The starting design was a helical minibinder of 71 residues, set against a bacterial protein of the histidine phosphatase family. The prediction found no settled way for it to sit on this target, so none of its side chains could be assigned a partner.

Target sequence: MLLAVLGSMGTLAQAQVSDAAPKFVERMADRALLERVRQGGYVLYLRHGTTDNSRADQVPLGDFKDCSRQRVLNEEGRQLAVQVGQFIRQARIPVSQVLHSPLCRARDTAQLAFAQQPGGLQQVDGLLYTANLTQAEKQPVLKVTRQWLSEPVSRGSNRVIVAHAPNMADLIGYFVRPEGTVVIVQPQGQGQFAYVASIPPKLWPSLLAP

Starting binder: MIEKIEKFLKENGLESKVPKSSYESLVKIYKNDPEALKNVDDVELLLDIKVRIGDKKKVEEFLEIIEEVVK

Modelled complex:
């Protein structure tokens, strides 16, 4: 009924906008973006490699060092981690800082991808996998994740964060996939950051082609 | 709709194996990104829940309920 949608052209448009939360829309990186990333100032958020799906994280997790109670990388995931690290180096992307989640799958991905990183790798306990946490437990984790996504990056370099898909989903509605995808983020300080683009593993050859 | 998940878990004694935070997160992921449902191996949380449930029939029932809830 026309009157039942009073203001409905505006309200239906506004109601449709307010009722339908926008789906996150991925953008694929291009060569121009890679050139900007080579100049530095970005965060590269890397979802860890593929895992052995016959195992589950113990809930709640106890000792993060005990990989026997976690879902860990499988062989394909280890090879993927090495490959992504090789792509980043082939792209000549400068990296001054590599942070990783304390979980074995993220730590192992970081170690495999950035084995020769000058200054080493830094574990950040607040980059935990959020999907098994309550809303209260998520808040300090998301605060730390947001802080590292927003913290300015040294001129001429980039920060890498090796972590999980649910953290990004909780922050901006983006479930990062597949494993090994690099999400390019522009830090803006004070908890603010902007999503720029994504580099799934299969995109790297086209970006690196002569 | 979450109530259907809660009822299923309670009736099957699975409440301690699939906490509310886990299935709420799962529903949120799939509602925000329906394509994730098509690629089950990409959603680590679902893989974790399947292992915790264990019983194949209960896993199938759980998945049917999730699909219903997220539609």
């Amino acid at each position: 009924m026309l009157l039942a949608v009073l203001g409905s052209m505006g309200t239906l448009a506004q109601a449709q906008v307010s009722d339908a939360a926008p789906k996150f829309v991925e953008r694929m990186a291009d060569r121009a973006l890679l050139e900007r990333v080579r100049q530095g100032g970005y965060v590269l958020y890397l979802r860890h490699g593929t895992t052995d799906n016959s195992r589950a994280d113990q809930v709640p997790l106890g000792d993060f060092k005990d990989c026997s109670r976690q879902r860990v990388l499988n062989e394909e995931g280890r090879q993927l981690a090495v490959q992504v690290g090789q792509f980043i180096r082939q792209a000549r992307i400068p990296v001054s800082q590599v942070l990783h989640s304390p979980l074995c799958r993220a730590r192992d991905t970081a170690q495999l991808a950035f084995a020769q990183q000058p200054g080493g790798l830094q574990q950040v306990d607040g980059l935990l996998y959020t999907a098994n946490l309550t809303q209260a437990e998520k808040q300090p984790v998301l605060k730390v994740t947001r802080q590292w996504l927003s913290e300015p990056v040294s001129r001429g370099s980039n920060r890498v964060i090796v972590a999980h898909a649910p953290n990004m989903a909780d922050l901006i509605g983006y479930f990062v996939r597949p494993e090994g995808t690099v999400v390019i983020v522009q830090p803006q300080g004070q908890g603010q950051f902007a999503y720029v683009a994504s580099i799934p593993p299969k995109l790297w050859p086209s970006l690196l082609a002569p | 709709m979450i109530e259907k998940i809660e009822k299923f878990l309670k009736e099957n004694g699975l409440e301690s194996k699939v906490p509310k935070s886990s299935y709420e997160s799962l529903v949120k992921i799939y509602k925000n990104d329906p394509e994730a449902l098509k690629n089950v191996d990409d959603v680590e949380l679902l893989l974790d829940i399947k292992v915790r449930i264990g019983d194949k029939k209960k896993v199938e029932e759980f998945l049917e309920i999730i699909e219903e809830v997220v539609k």

All structures and binding changes described here were computed for each mutant, not measured. Mutations always refer to the binder, and each mutant was made from, and compared with, the best design so far, called the working design.

## Mutant 1: positions 25 and 34

S25->Y put an aromatic ring in helix 2, and P34->Q removed a proline from helix 3. Neither original residue had a defined contact. Bearing these substitutions, the binder was predicted to bind less strongly. It still lacked a reliable placement, leaving the loss unexplained, and both mutations were dropped.

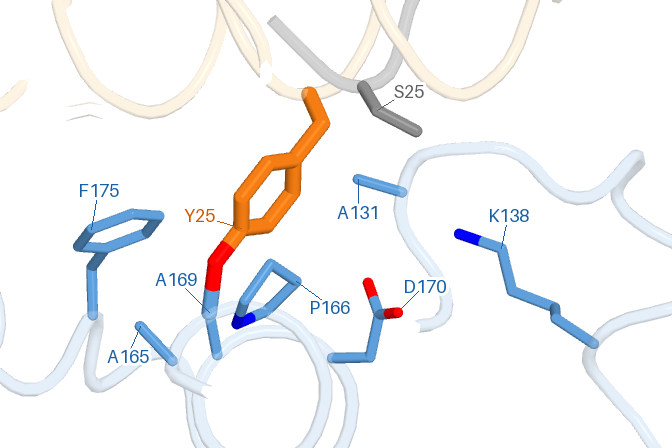
S25->Y with target A131, K138, D170 and F175, the old side chain in gray, the new in orange and target residues in blue. Each close-up shows one of several predicted models, with close polar atoms joined by dashes; the text counts only contacts that most of the models share.

## Mutant 2: position 51

V51->K replaced a compact hydrophobic residue of helix 4, whose partners were unknown, with a long cationic one. The result was a predicted loss of affinity. No dependable pose emerged to explain it, and valine stayed.

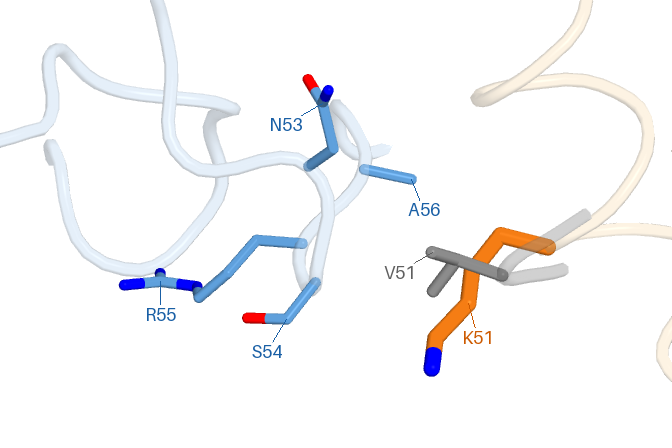
V51->K with target N53, S54, R55 and A56.

## Mutant 3: positions 32 and 44

N32->E added a carboxylate to helix 2, while E44->S removed one from helix 4. Neither position had assignable contacts. The modelled grip was about as tight as before. The placement remained uncertain, and the starting design was retained.

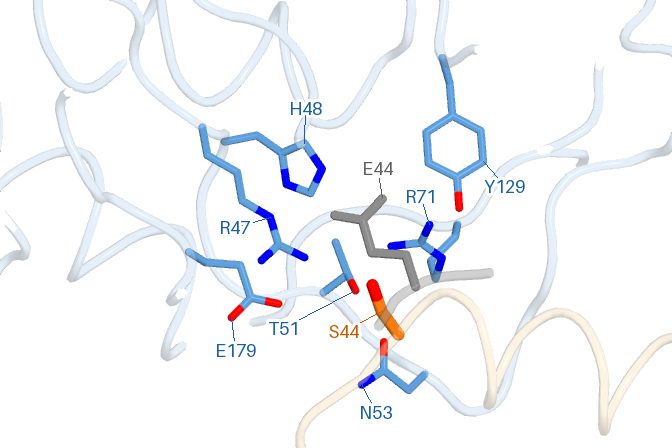
E44->S with target R47, R71, Y129 and E179.

## Mutant 4: position 44

E44->S was next made alone, again replacing a glutamate with no defined partner. The predicted association improved, and this mutant became the working design. The binder now had a definite pose, with S44 grazing target R47, R71, Y129 and F175. Two arginines might seem to invite a glutamate, so the advantage of serine probably lay in its size. By comparison, N32->E appeared to have cancelled this benefit in the previous mutant.

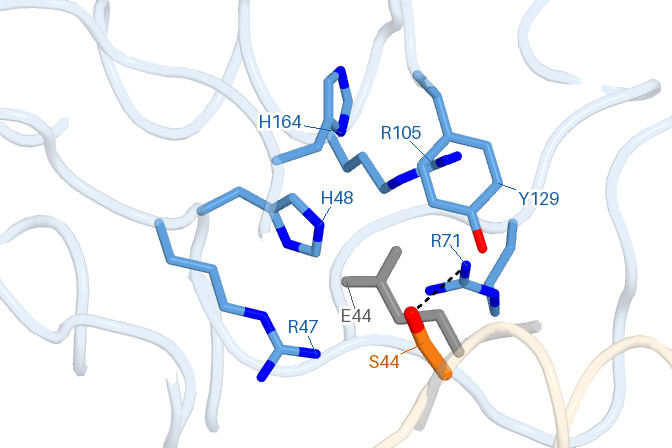
E44->S with target R47, H48, R71 and Y129.

## Mutant 5: position 52

R52->Q shortened and neutralized a helix 4 side chain that hydrogen-bonded to the backbone of target D57. With glutamine there, the binder was expected to bind less strongly. Its pose became uncertain again, suggesting that the reach or charge of arginine helped to anchor it on that target loop. R52 was kept.

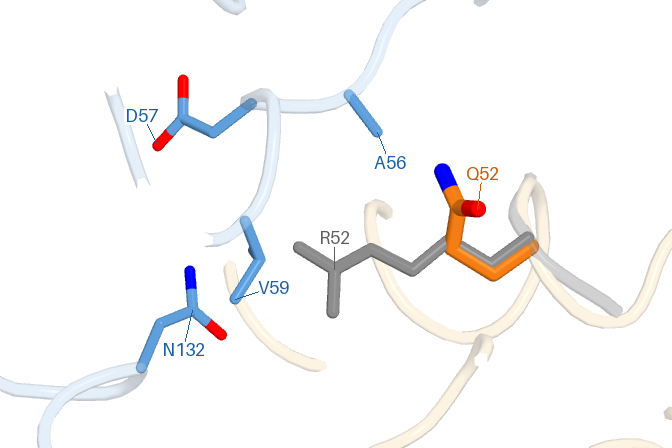
R52->Q, laid onto the earlier design's pose, with target A56, D57, V59 and N132.

## Mutant 6: positions 43 and 45

V43->I enlarged a loop residue resting on target F175, and L45->I moved the branch point of a helix 4 residue lying against target A131. Together they brought a computed gain in affinity, and both entered the working design.

I43 stayed on target F175, while I45 reached target P166 and F175 as well as A131. Binder S44 gained a hydrogen bond to target Y129 and binder R52 settled against target A56, although binder S21 left target T134. A closer hydrophobic fit was the likely cause, but the share of each mutation was unknown.

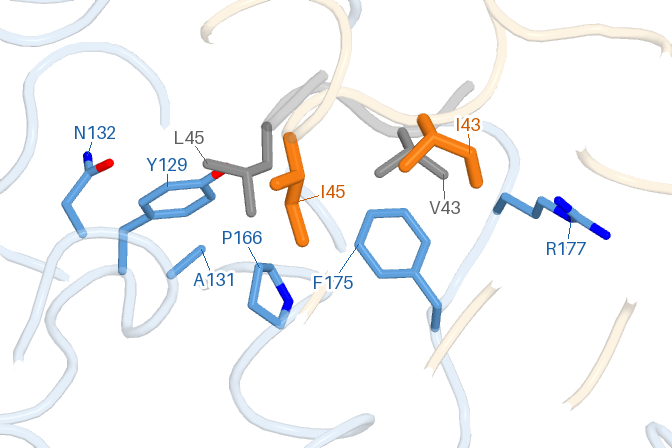
V43->I and L45->I with target A131, P166 and F175.

## Mutant 7: positions 44, 48 and 52

S44->Y, D48->R and R52->M altered one face of helix 4. S44 had hydrogen-bonded to target Y129. D48 had lain against target A56 and formed a salt bridge with target R71, close to the like charge of target D57. R52 had touched target A56 and hydrogen-bonded to target N132 and the D57 backbone.

The predicted grip was far looser, and the mutant, which had no reliable pose, was discarded. Crowding at 44, repulsion at 48 and lost hydrogen bonds at 52 were all plausible causes.

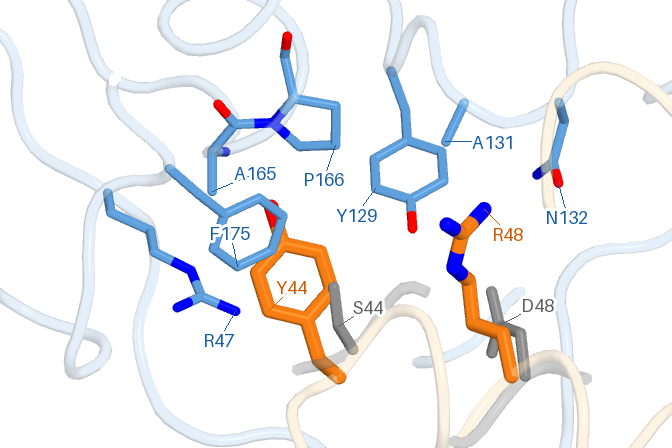
S44->Y and D48->R, laid onto the earlier design's pose, with target R47, Y129, N132 and F175.

## Mutant 8: positions 29 and 52

I29->P replaced a helix 2 residue that leaned on target F175, and R52->N shortened the side chain spanning target A56, D57 and N132. The computed association deteriorated sharply, and neither mutation was kept. The binder could no longer be placed with confidence. Proline may have distorted the helix, and asparagine was probably too short to make the bonds of arginine.

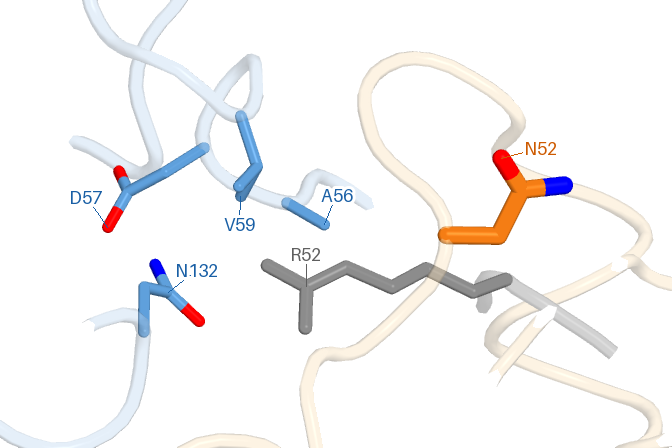
R52->N with target A56, D57, V59 and N132.

## Mutant 9: position 51 revisited

V51->K was now tried where the valine had defined neighbours, the target loop residues S54, R55 and A56. Carrying the lysine, the binder was predicted to bind less strongly, so valine remained. K51 touched target S54 and A56 and hydrogen-bonded to the S54 backbone, but packing against target R55 disappeared, as did the bond from binder S44 to target Y129. The new hydrogen bond apparently did not repay the poorer fit.

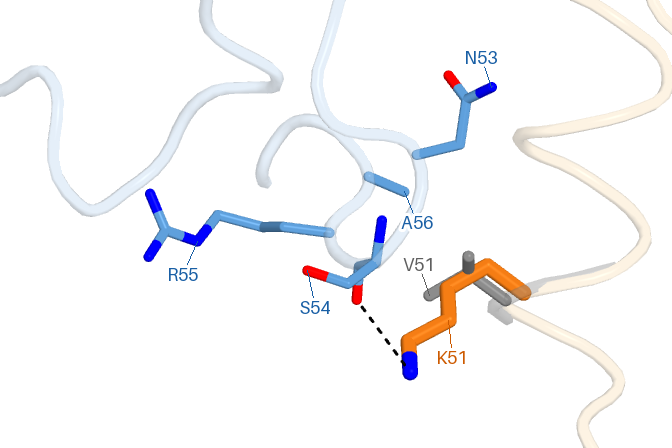
V51->K with the target segment from N53 to A56.

## Mutant 10: position 29

I29->R exchanged the aliphatic side chain on target F175 for a charged one. A large predicted loss of affinity followed, and the mutation was rejected. No trustworthy pose remained. The likeliest reading, consistent with the proline mutant, was that this position needed a hydrophobic residue, whether to cover the target's ring or to support the binder's fold.

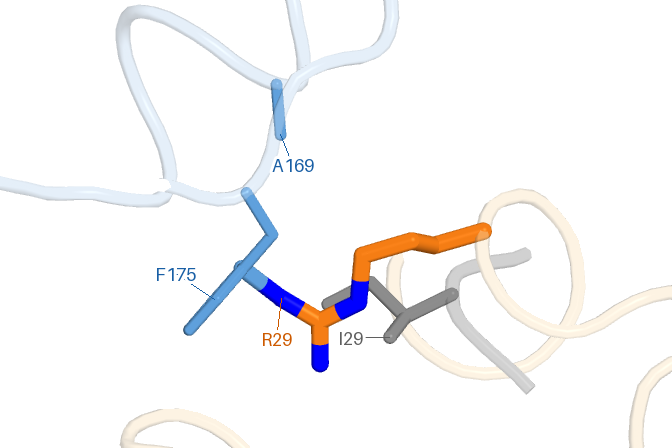
I29->R with target A169 and F175.

## Mutant 11: positions 32 and 48

N32->Q lengthened an amide that only brushed target K23 and G173, while D48->V removed the carboxylate paired with target R71. The modelled grip was much looser than before, and the working design stood. The mutant had no settled placement. Loss of the salt bridge was the natural suspect, since both mutants lacking D48 fared very poorly, but D48 was never changed alone.

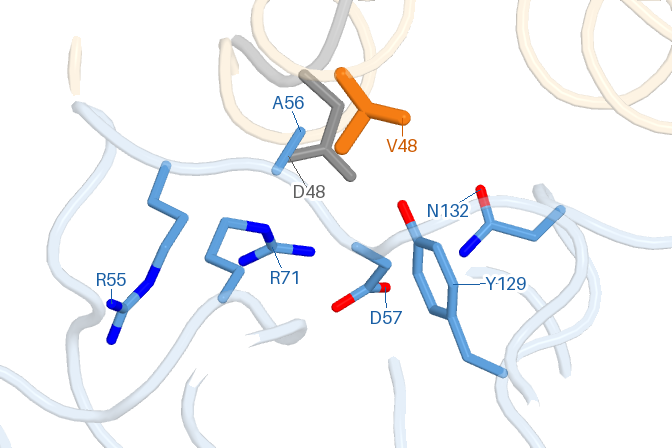
D48->V with target A56, D57 and R71.

## Mutant 12: position 40

V40->S put a small polar residue at a loop position with no consistent target contact. The predicted association improved greatly, and the mutation joined the working design.

S40 itself only skimmed target R177, but its neighbours engaged that arginine: binder N39 through a backbone hydrogen bond, and binder D42 through a salt bridge, while the bridge from binder D33 was lost. Binder S44 also packed against target Y129. Serine probably acted indirectly, letting the loop take a shape better suited to the arginine.

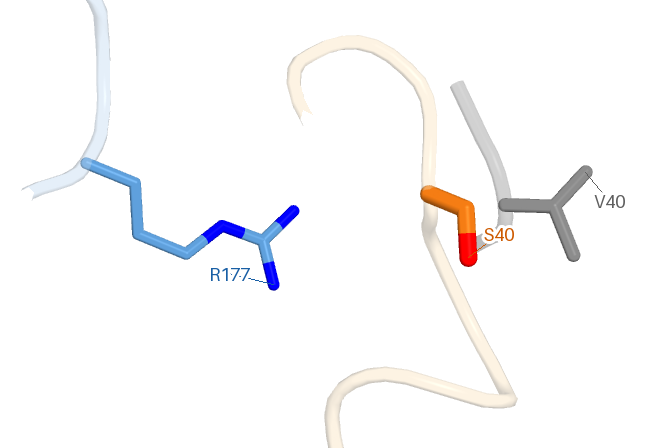
V40->S with target R177.

## Mutant 13: positions 21 and 32

S21->T added a methyl group to a helix 2 serine that hydrogen-bonded to the backbone of target A131 and L133. N32->L replaced an amide in glancing contact with target K23. With both substitutions, the binder was expected to bind less strongly, and they were set aside.

T21 bonded instead to the backbone of target N132 and lay against target L133 and T134, while L32 met target A169 and G173. Binder S22 lost its hydrogen bonds to target A131, though binder S25 gained one. Binder I45 left target P166, and binder K28 approached the like charge of target K138. Helix 2 may have shifted unfavourably, through either mutation.

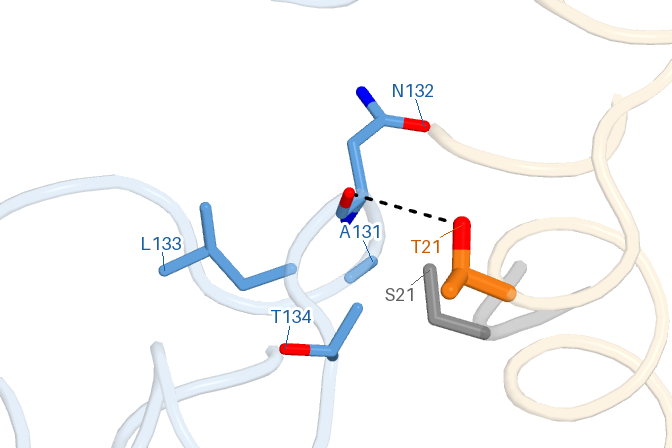
S21->T with target A131, N132, L133 and T134.

## Mutant 14: positions 25, 45 and 47

S25->T, I45->L and L47->F came together. S25 had hydrogen-bonded to target K138, and L47 had rested on target N53. I45 had touched target A131, P166 and F175, with its backbone bonded to target Y129. The outcome was a computed gain in affinity, and all three were carried forward.

T25 made only light contact with target K138 and D170, L45 packed on target F175, and F47 covered target N53. Binder P19 and S21 gained packing on target N132 and A131 respectively, and binder D33 recovered its bridge to target R177. However, S21 lost its hydrogen bond to target A131, and binder S44 parted from target Y129. The broad phenyl ring may have helped, but these mixed changes did not clearly explain the gain.

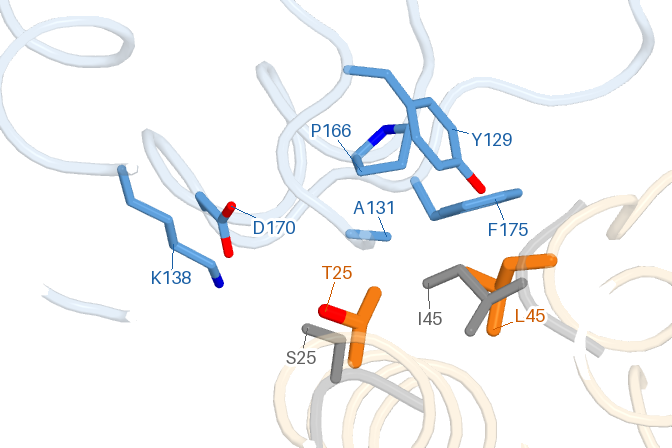
S25->T and I45->L with target Y129, K138, D170 and F175.

## Mutant 15: positions 43 and 45

I43->R introduced a charge where isoleucine lay against target F175 and R177, and L45->W enlarged another partner of target F175. The predicted grip was far looser, and both mutations were rejected. The pose was no longer defined. Repulsion from target R177 or crowding by the indole ring could each have been responsible.

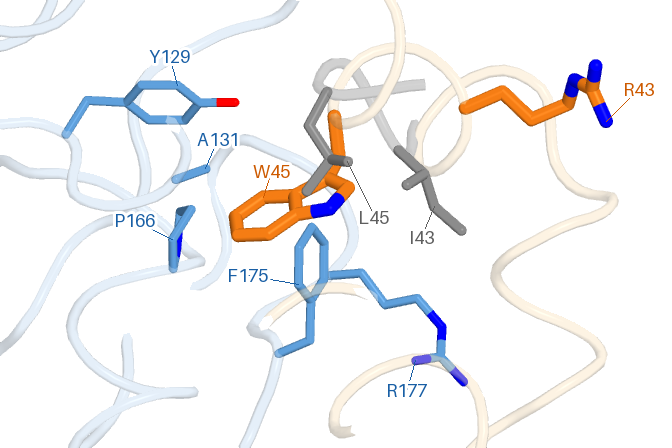
I43->R and L45->W with target Y129, P166, F175 and R177.

## The resulting design and what the target favored

Mutant 14 was the best design overall, with a confidently modelled interface and far stronger predicted binding than the start. It carried S25->T, V40->S, V43->I, E44->S and L47->F, position 45 having returned to leucine.

Final binder: MIEKIEKFLKENGLESKVPKSSYETLVKIYKNDPEALKNSDDISLLFDIKVRIGDKKKVEEFLEIIEEVVK

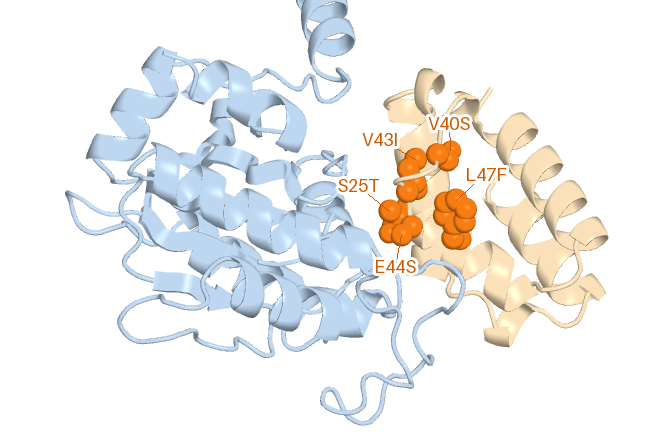
The final complex, with the target in pale blue, the binder in pale orange and side chains that differ from the start as orange spheres.

The predictions favored a helix 4 face with a small polar residue at 44, an aspartate at 48 to pair with target R71, and an arginine at 52 to reach target N132 and the D57 backbone. Beside these, compact V51 suited target S54 and A56, and F47 lay on target N53. Target F175 was best served by medium-sized aliphatic residues at binder positions 29, 43 and 45.

Polar contacts completed the interface. Binder serines 21 and 22 bonded to the target backbone at L133 and A131, and serine was favored at 40, with binder D33, N39 and D42 gathered around target R177.

The predictions disfavored glutamate at 44, glutamine at 52, and long cationic residues at 29 or 51, even when a new hydrogen bond resulted. Less certainly, because these changes came in combination, they also argued against removing D48, replacing S21 or N32, or placing proline at 29, arginine at 43 or a large aromatic ring at 44 or 45.